Student: The target is nuclear mitotic apparatus protein 1, from simians, possibly just one domain of it: MTIHATRGAALLSWVNSLHVADPVEAILQLQDCSIFIKIIDRIHGTEEGQQILQQPVPERLDFVCSFLQKNRKHPSSPECLVSAQKVLEGSELELAKMTMLLLYHSTVSSKSPRDWEQFEYKIQAELAVILKFVLDHEDGLNLNEDLENFLQKAQGRVGAQENCVVK

The starting binder is a nanobody: QVQLQESGGGLVQAGGSLRLSCVASGRNISDYAHVWFRQAPGKERKFVAAIISGLTIYAESVKGRFTISRDNAKNTVHLQMNSLKPEDTAVYYCHSVDSRNGEEYWGKGTQVTVSS

Predicted complex (target, then binder):
Amino acid sequence: MTIHATRGAALLSWVNSLHVADPVEAILQLQDCSIFIKIIDRIHGTEEGQQILQQPVPERLDFVCSFLQKNRKHPSSPECLVSAQKVLEGSELELAKMTMLLLYHSTVSSKSPRDWEQFEYKIQAELAVILKFVLDHEDGLNLNEDLENFLQKAQGRVGAQENCVVK
Amino acid sequence: QVQLQESGGGLVQAGGSLRLSCVASGRNISDYAHVWFRQAPGKERKFVAAIISGLTIYAESVKGRFTISRDNAKNTVHLQMNSLKPEDTAVYYCHSVDSRNGEEYWGKGTQVTVSS
């Protein structure tokens, strides 16, 4: 399964814009969860994640997954949004879901930085699409499936010229 | 087919206010994310503000001075610009993105000129 190229590029551009680590060039580089934990600390304005960074990846991942589940708007479904096993196996789809949800939580946080000026407009437009999708679907019973379908290779605009402008 | 038309630009003295409007035709604006951009002469287009459903995002340079809003009954997005400065001088563009398929639409722009 493949991630929609423009969505992946926008998510990476957003992650890199936070300057919590050296820039990453691929979603798989997020697999050790260190960047995710630093983002969560920024959202809360805390340093709780600093001790978790000292732990093995499975415990880092538990921390991130707990944050995403705890902060879910409607916890009516017991379904875990992210599969820890798929992350440990190197699923780009799971890592993109985590990134997409952290983009949402970071953006709605009153403590979140507002660094959108630094993005070129095509990245800003794609981030807006991603955020609108989360906002429109966060009340749904099948949120996990909806996020995965959105992130996967989308409908055919095959004849359209697309430039991925993440440098 | 969606078309966007900006209005409300003009010449204003520093410290003044303007209200820009972007009227969409074709489809309901609730299906779209909306962004205002501006482009000063010889410069790249720069982000100003976005309204994404109920979420608003502002460039740091305009935060506290500009307010983006949406009027669904009139199918219109607004940008209220207060405490205007000469550096706000630019062509302001309305940009809408269909959240379902990523299709982008641009208005033709409206000139804002802030005299010192």
């Amino acid at each position: 399964m493949t991630i929609h190229a423009t969505r992946g590029a926008a998510l990476l551009s957003w992650v890199n814009s936070l300057h919590v680590a050296d820039p990453v060039e691929a979603i798989l580089q997020l697999q050790d969860c260190s960047i995710f934990i630093k983002i969560i600390d920024r959202i809360h304005g805390t340093e709780e994640g600093q001790q978790i960074l000292q732990q093995p990846v499975p415990e880092r991942l538990d921390f991130v997954c707990s944050f995403l589940q705890k902060n879910r708007k409607h916890p009516s479904s017991p379904e875990c949004l992210v599969s820890a096993q798929k992350v440990l196996e190197g699923s780009e789809l799971e890592l993109a879901k985590m990134t997409m949800l952290l983009l949402y939580h970071s953006t709605v946080s009153s403590k979140s930085p507002r660094d959108w000026e630094q993005f070129e407009y095509k990245i800003q437009a794609e981030l807006a699409v991603i955020l609108k999708f989360v906002l429109d679907h966060e009340d749904g019973l099948n949120l996990n499936e909806d996020l995965e379908n959105f992130l996967q290779k989308a409908q055919g605009r095959v004849g359209a010229q697309e430039n991925c402008v993440v440098k | 087919q969606v078309q966007l038309q900006e209005s409300g630009g003009g010449l204003v003295q520093a410290g003044g206010s303007l209200r820009l409007s972007c009227v969409a035709s074709g489809r309901n604006i609730s299906d779209y994310a909306h962004v205002w951009f501006r482009q000063a002469p010889g410069k790249e287009r720069k982000f100003v503000a976005a309204i994404i459903s109920g979420l608003t995002i502002y460039a740091e340079s305009v935060k506290g001075r500009f307010t983006i809003s949406r009027d669904n009954a009139k199918n219109t997005v607004h940008l209220q610009m207060n405490s205007l400065k000469p550096e706000d001088t630019a062509v302001y563009y309305c940009h809408s993105v269909d959240s379902r398929n990523g299709e982008e639409y641009w208005g033709k722009g409206t000139q804002v000129t802030v005299s010192s």

Where do they meet?

Tutor: Mainly along a target helix carrying Tyr121, Ala128, Lys132 and Leu135, and a loop carrying Trp116 and Glu117. The binder uses its three CDR loops and some framework, numbered here sequentially along the chain. All structures and binding effects are computed, not measured. Each variant is compared with the baseline, the best design so far.

Student: Does Ile57→Met in the binder's CDR2 give the target a stronger predicted partner?

Tutor: No, it is predicted to be a weaker one. Both side chains lie against the target's Thr107 and Trp116, but the binder shifts with methionine. Branched, less flexible isoleucine may seat better.

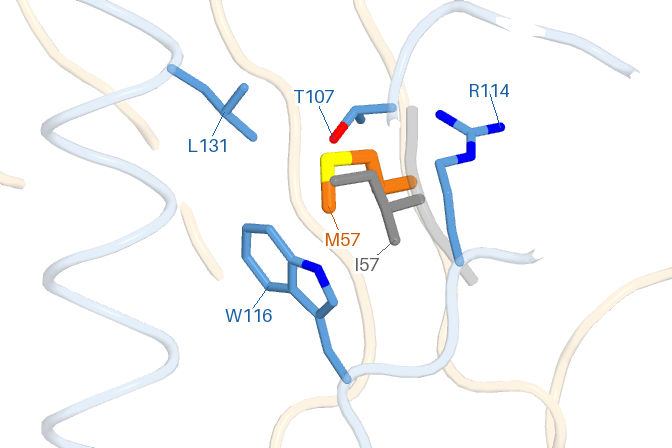
Ile57→Met near the target's Thr107 and Trp116, with the old side chain gray, the new one orange and target residues blue. Each close-up shows one of several predicted models, with close polar atoms joined by dashes; the text goes by what most predictions agree on, which may be fewer bonds.

Student: Does Ile57→Tyr tend to improve or spoil binding in the predictions?

Tutor: It is predicted to spoil it badly. Isoleucine rests on the target's Thr107 and Trp116, whereas tyrosine leaves no reliable bound arrangement. The ring may be too bulky.

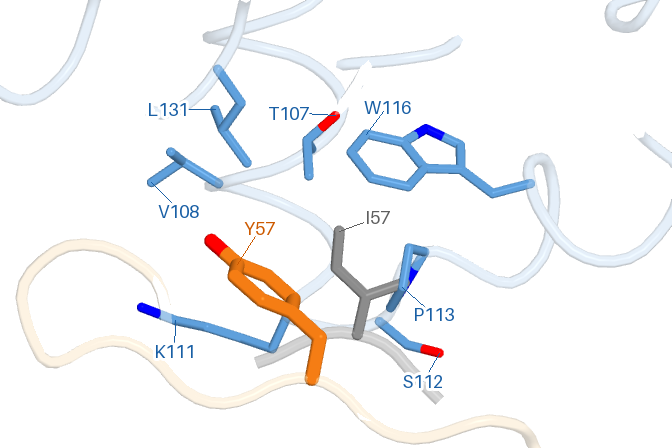
Ile57→Tyr beside the target's Thr107, Val108 and Trp116.

Student: Is weaker binding expected from Ile52→Ala, also in CDR2?

Tutor: No, better binding is expected, and this becomes the baseline. Isoleucine touches the target's Ala128, Leu131, Lys132 and Leu135; alanine keeps only Leu131 and Lys132. The binder resettles, bringing its Ala33 onto the target's Val129 and its Leu55 onto Leu131, while its Phe37 leaves Gln124 and its Ile57 leaves Thr107. Less bulk probably lets neighbouring residues fit the helix better.

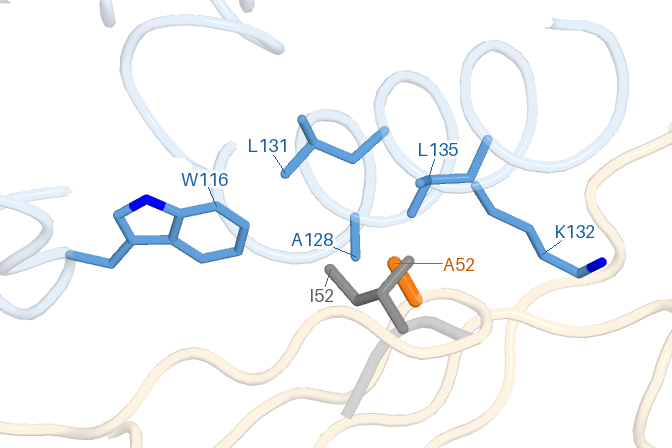
Ile52→Ala facing the target's Ala128, Leu131, Lys132 and Leu135.

Student: Is His34→Asn in CDR1 likely to strengthen predicted binding?

Tutor: No, it is predicted to weaken it. Neither residue makes steady contact with the target, so contacts don't explain this. Histidine might support the binder's own structure.

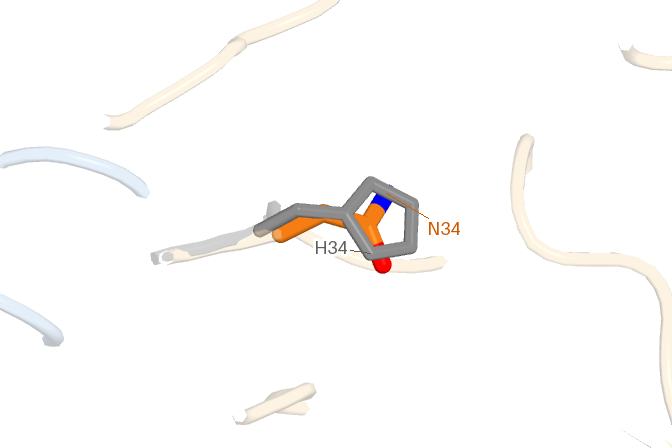
His34→Asn, with no target residue close enough to draw.

Student: Would you keep Ser99→Thr in CDR3 or drop it?

Tutor: Either way; predicted binding hardly shifts, so the baseline keeps serine. Serine touches the target's Lys132, and threonine, a methyl group larger, also reaches Val129. The binder's Ser53 gains a hydrogen bond to Lys132 too, without evident benefit.

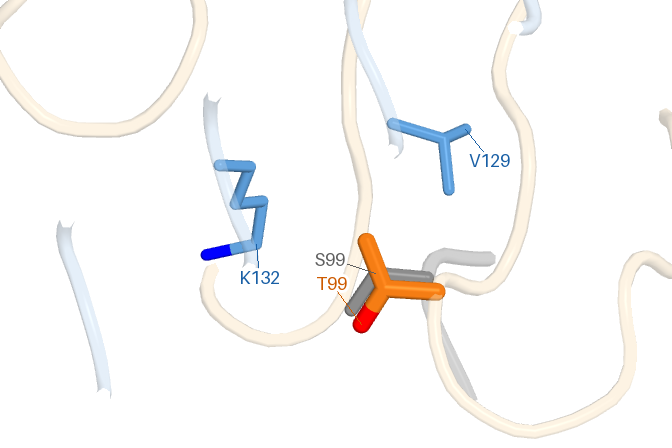
Ser99→Thr next to the target's Val129 and Lys132.

Student: Would Tyr32→Leu in CDR1 be expected to bind less well?

Tutor: No, about as well in the model, and tyrosine stays. Both residues only graze the target's Lys132, so the ring seems to contribute little there.

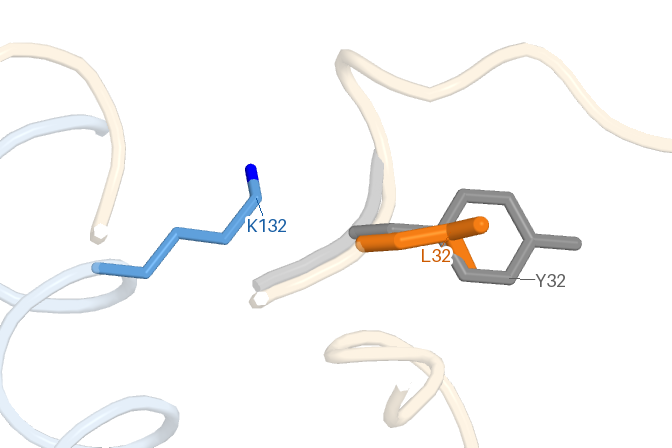
Tyr32→Leu near the target's Lys132.

Student: Does Asn101→Arg in CDR3 make a stronger predicted partner?

Tutor: No, a far weaker one is predicted. Asparagine just brushes the target's Gln155, and with arginine the complex cannot be modelled with confidence. So slight a contact doesn't explain that, though added length or positive charge could be responsible.

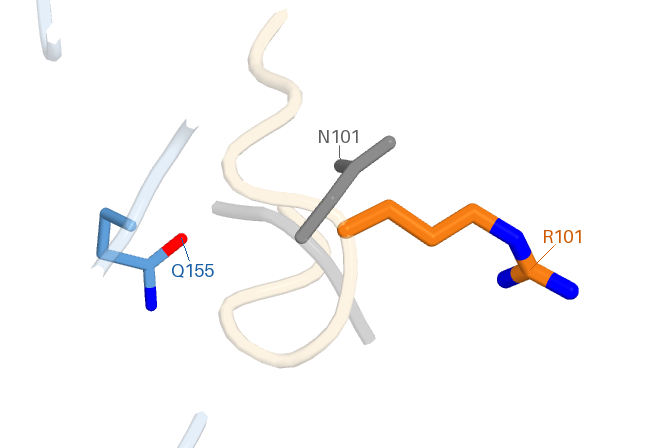
Asn101→Arg laid onto the earlier design's pose, near the target's Gln155.

Student: Does Ala52→Leu tend to help or harm modelled binding?

Tutor: In the model it tends to harm it. Leucine adds the target's Ala128 to alanine's contacts with Leu131 and Lys132, and the binder moves. Its Phe37 and Phe47 gain contacts with the target's Gln124, and its Ser53 bonds to Lys132. But its Ala33 loses Val129, and its Leu55 loses Thr107 and Leu131. Like isoleucine, leucine seems too large to let those neighbours settle.

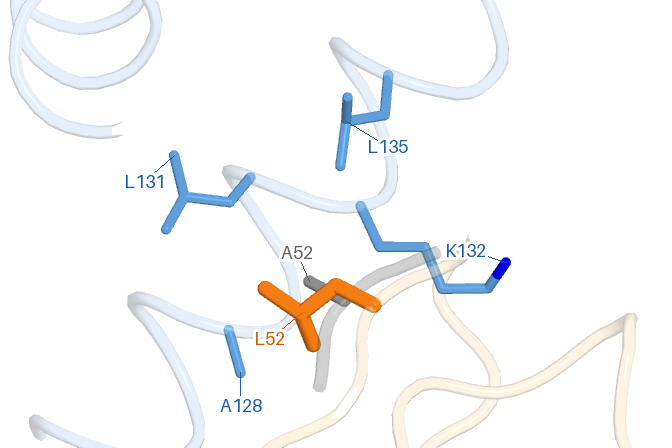
Ala52→Leu against the target's Ala128, Leu131 and Lys132.

Student: Is weaker binding predicted with Gly54→Pro in CDR2?

Tutor: Yes, much weaker binding is predicted. Glycine has no steady target contact. Proline reaches the target's Leu135, but the binder's Ser53 loses both that leucine and its hydrogen bond to Asp136. Proline restricts the backbone and probably distorts this turn.

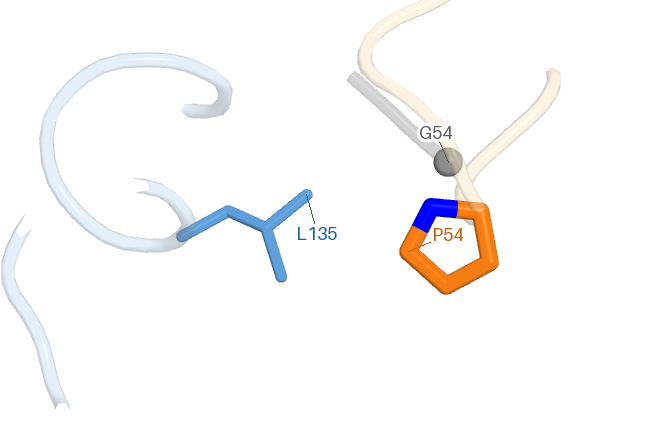
Gly54→Pro beside the target's Leu135.

Student: Is Gly102→Asp in CDR3 likely to strengthen computed binding?

Tutor: Yes, that is the prediction, and it joins Ala52 in the baseline. Glycine makes no lasting contact, while aspartate forms a hydrogen bond with the target's His4 and a salt bridge with Arg7. Its negative charge appears to give the loop a new anchor.

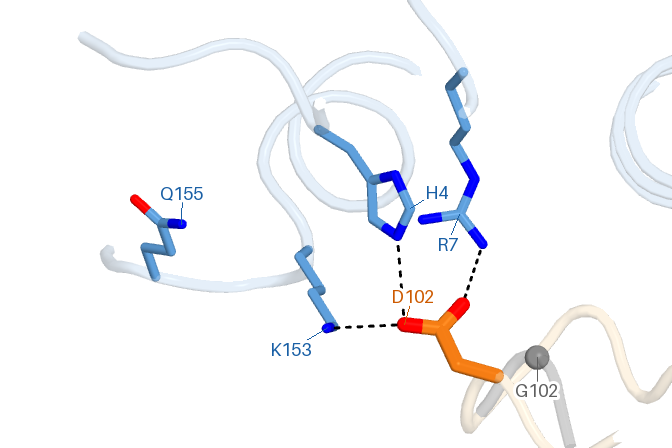
Gly102→Asp near the target's His4 and Arg7.

Student: Would you keep or drop Ile57→Pro?

Tutor: Drop it; predicted binding suffers severely. Both residues touch the target's Trp116, so the contacts offer no explanation. Proline lacks a backbone NH and may disturb the binder's strand.

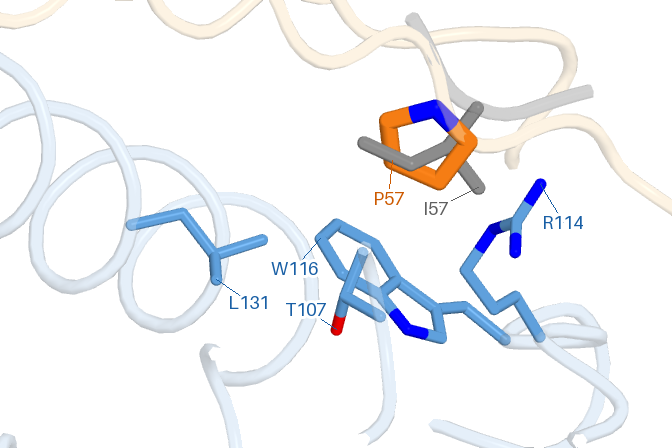
Ile57→Pro near the target's Thr107 and Trp116.

Student: Would Ala59→Asn, at the end of CDR2, bind less well in the model?

Tutor: Yes, it is predicted to bind less well. Alanine sits against the target's Glu117, but asparagine scarcely meets it, and the binder's Ser61 loses its hydrogen bond to that glutamate. The larger side chain may disrupt a close fit.

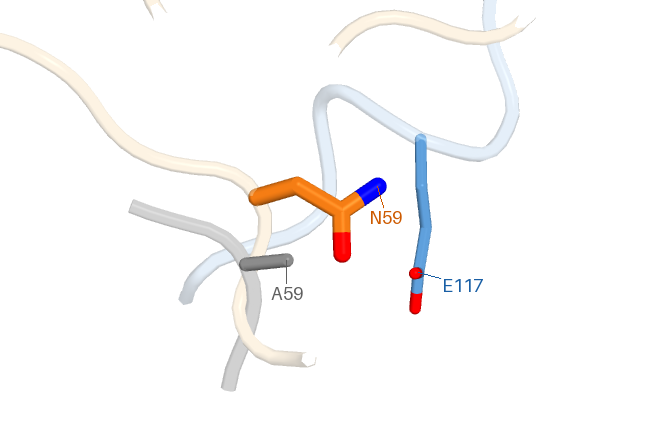
Ala59→Asn beside the target's Glu117.

Student: Does Ala59→Asp give a stronger computed partner than the baseline?

Tutor: No, the prediction is a weaker one. Aspartate keeps alanine's contact with the target's Glu117, but puts negative charge near it and Asp115, and the bond from the binder's Ser61 is again lost. Repulsion may contribute, but neutral asparagine also does worse, so size or that lost bond is the likelier common cause.

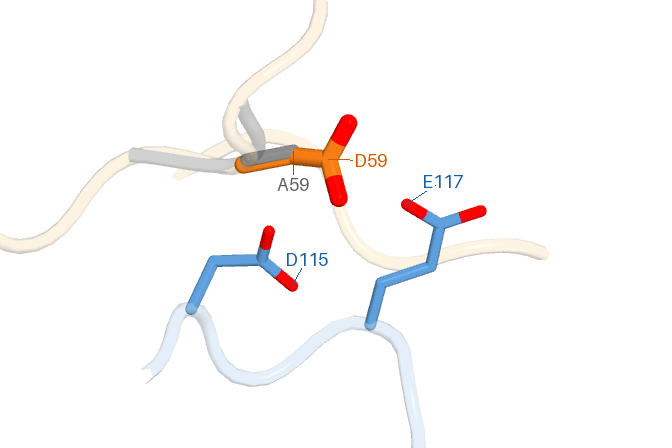
Ala59→Asp near the target's Asp115 and Glu117.

Student: Does Ser30→Lys in CDR1 improve or spoil predicted binding?

Tutor: It seems to do neither, so serine stays. Both residues hydrogen-bond to the target's Lys132 through their backbone, which presumably makes the side chain matter little.

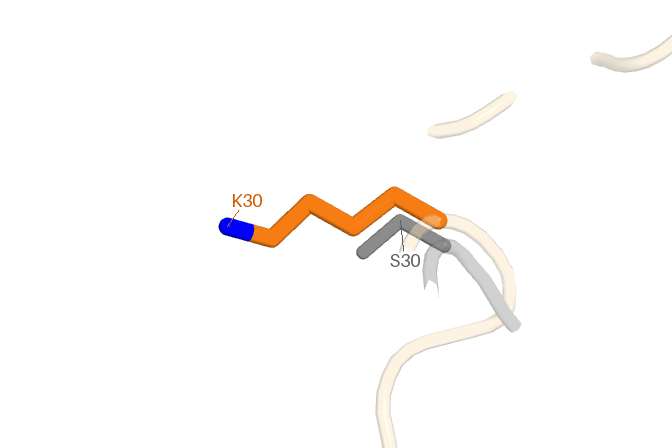
Ser30→Lys, with no target residue near enough to be shown.

Student: Would weaker binding be expected from Ser99→Phe?

Tutor: No, comparable binding is expected, and the baseline stands. Serine now makes a backbone hydrogen bond to the target's Arg7. Phenylalanine keeps it and adds contacts with the target's Val129, Phe133, His137 and Phe150. As with threonine, extra contact brings no clear gain, for reasons that aren't apparent.

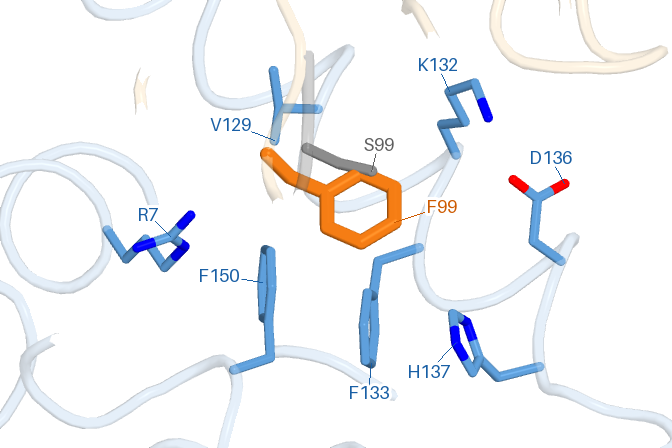
Ser99→Phe among the target's Arg7, Val129, Phe133, His137 and Phe150.

Student: Is Ala52→Gly likely to strengthen modelled binding?

Tutor: No, it is predicted to weaken it greatly. Alanine's methyl group rests on the target's Leu131 and Lys132, and without it no dependable placement emerges. Glycine may leave a gap or make the loop too mobile.

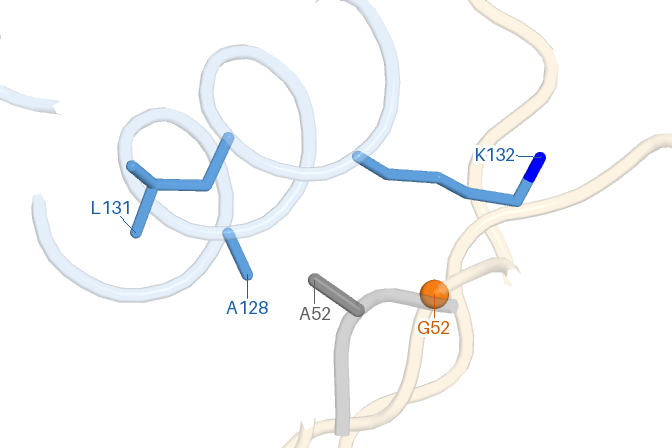
Ala52→Gly facing the target's Ala128, Leu131 and Lys132.

Student: Would you keep Val97→Gln in CDR3 or drop it?

Tutor: Keep it; predicted binding improves. Glutamine preserves valine's contact with the target's Val129 and adds a hydrogen bond to Glu126, while the binder's Glu104 gains one to the target's Tyr121. A longer side chain with a polar tip seems to suit a spot where nonpolar and charged residues adjoin.

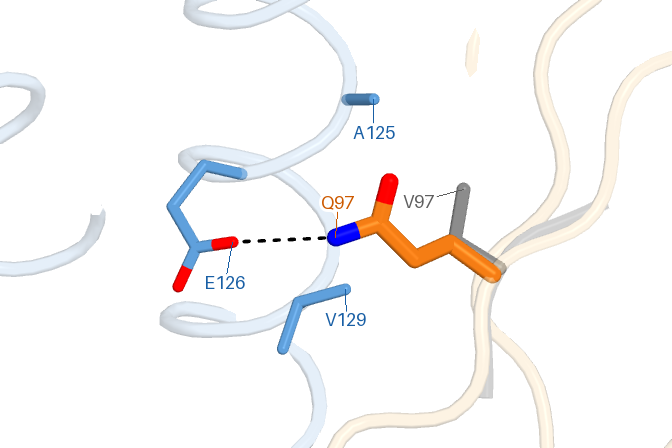
Val97→Gln beside the target's Ala125, Glu126 and Val129.

Student: Which design is best overall?

Tutor: The one combining Ile52→Ala, Gly102→Asp and Val97→Gln. It is predicted to bind far better than the start, with a confidently modelled interface: QVQLQESGGGLVQAGGSLRLSCVASGRNISDYAHVWFRQAPGKERKFVAAIASGLTIYAESVKGRFTISRDNAKNTVHLQMNSLKPEDTAVYYCHSQDSRNDEEYWGKGTQVTVSS

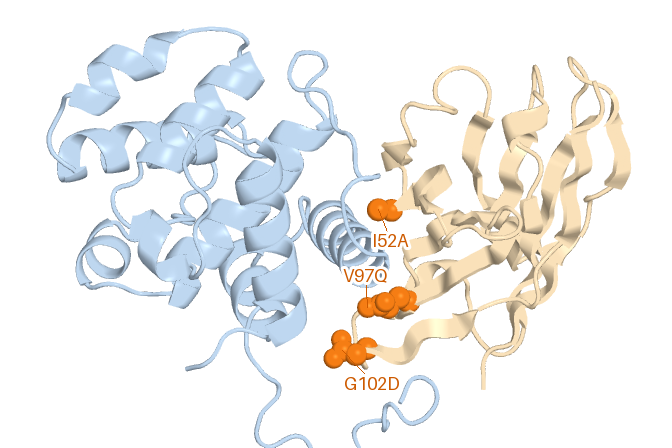
The final complex, with the target pale blue, the binder pale orange and side chains that differ from the start as orange spheres.

Student: What does this target want from a binder?

Tutor: The predictions favor a snug nonpolar centre with polar anchors around it. Binder position 52 does best with alanine against the target's Leu131 and Lys132, flanked by the binder's Ala33 and Leu55. Isoleucine at 57 suits the target's Trp116, and alanine at 59 leaves room for the binder's Ser61 to bond with Glu117. Binder framework aromatics Phe37, Phe47 and Trp106 cover the target's Tyr121, Trp116 and Gln124.

For anchors, they favor the binder's Ser53 facing Asp136, glutamine at 97 facing Glu126, and aspartate at 102 facing His4 and Arg7, even though it also lies near the target's acidic Glu126. The binder's Glu104 pairs with Tyr121 and Lys122.

In the binder, they disfavor bulky residues or glycine at 52, proline at 54, methionine, tyrosine or proline at 57, asparagine at 34, asparagine or aspartate at 59, and arginine at 101. Positions 30, 32 and 99 tolerate the changes tried, and more contact alone does not ensure better predicted binding.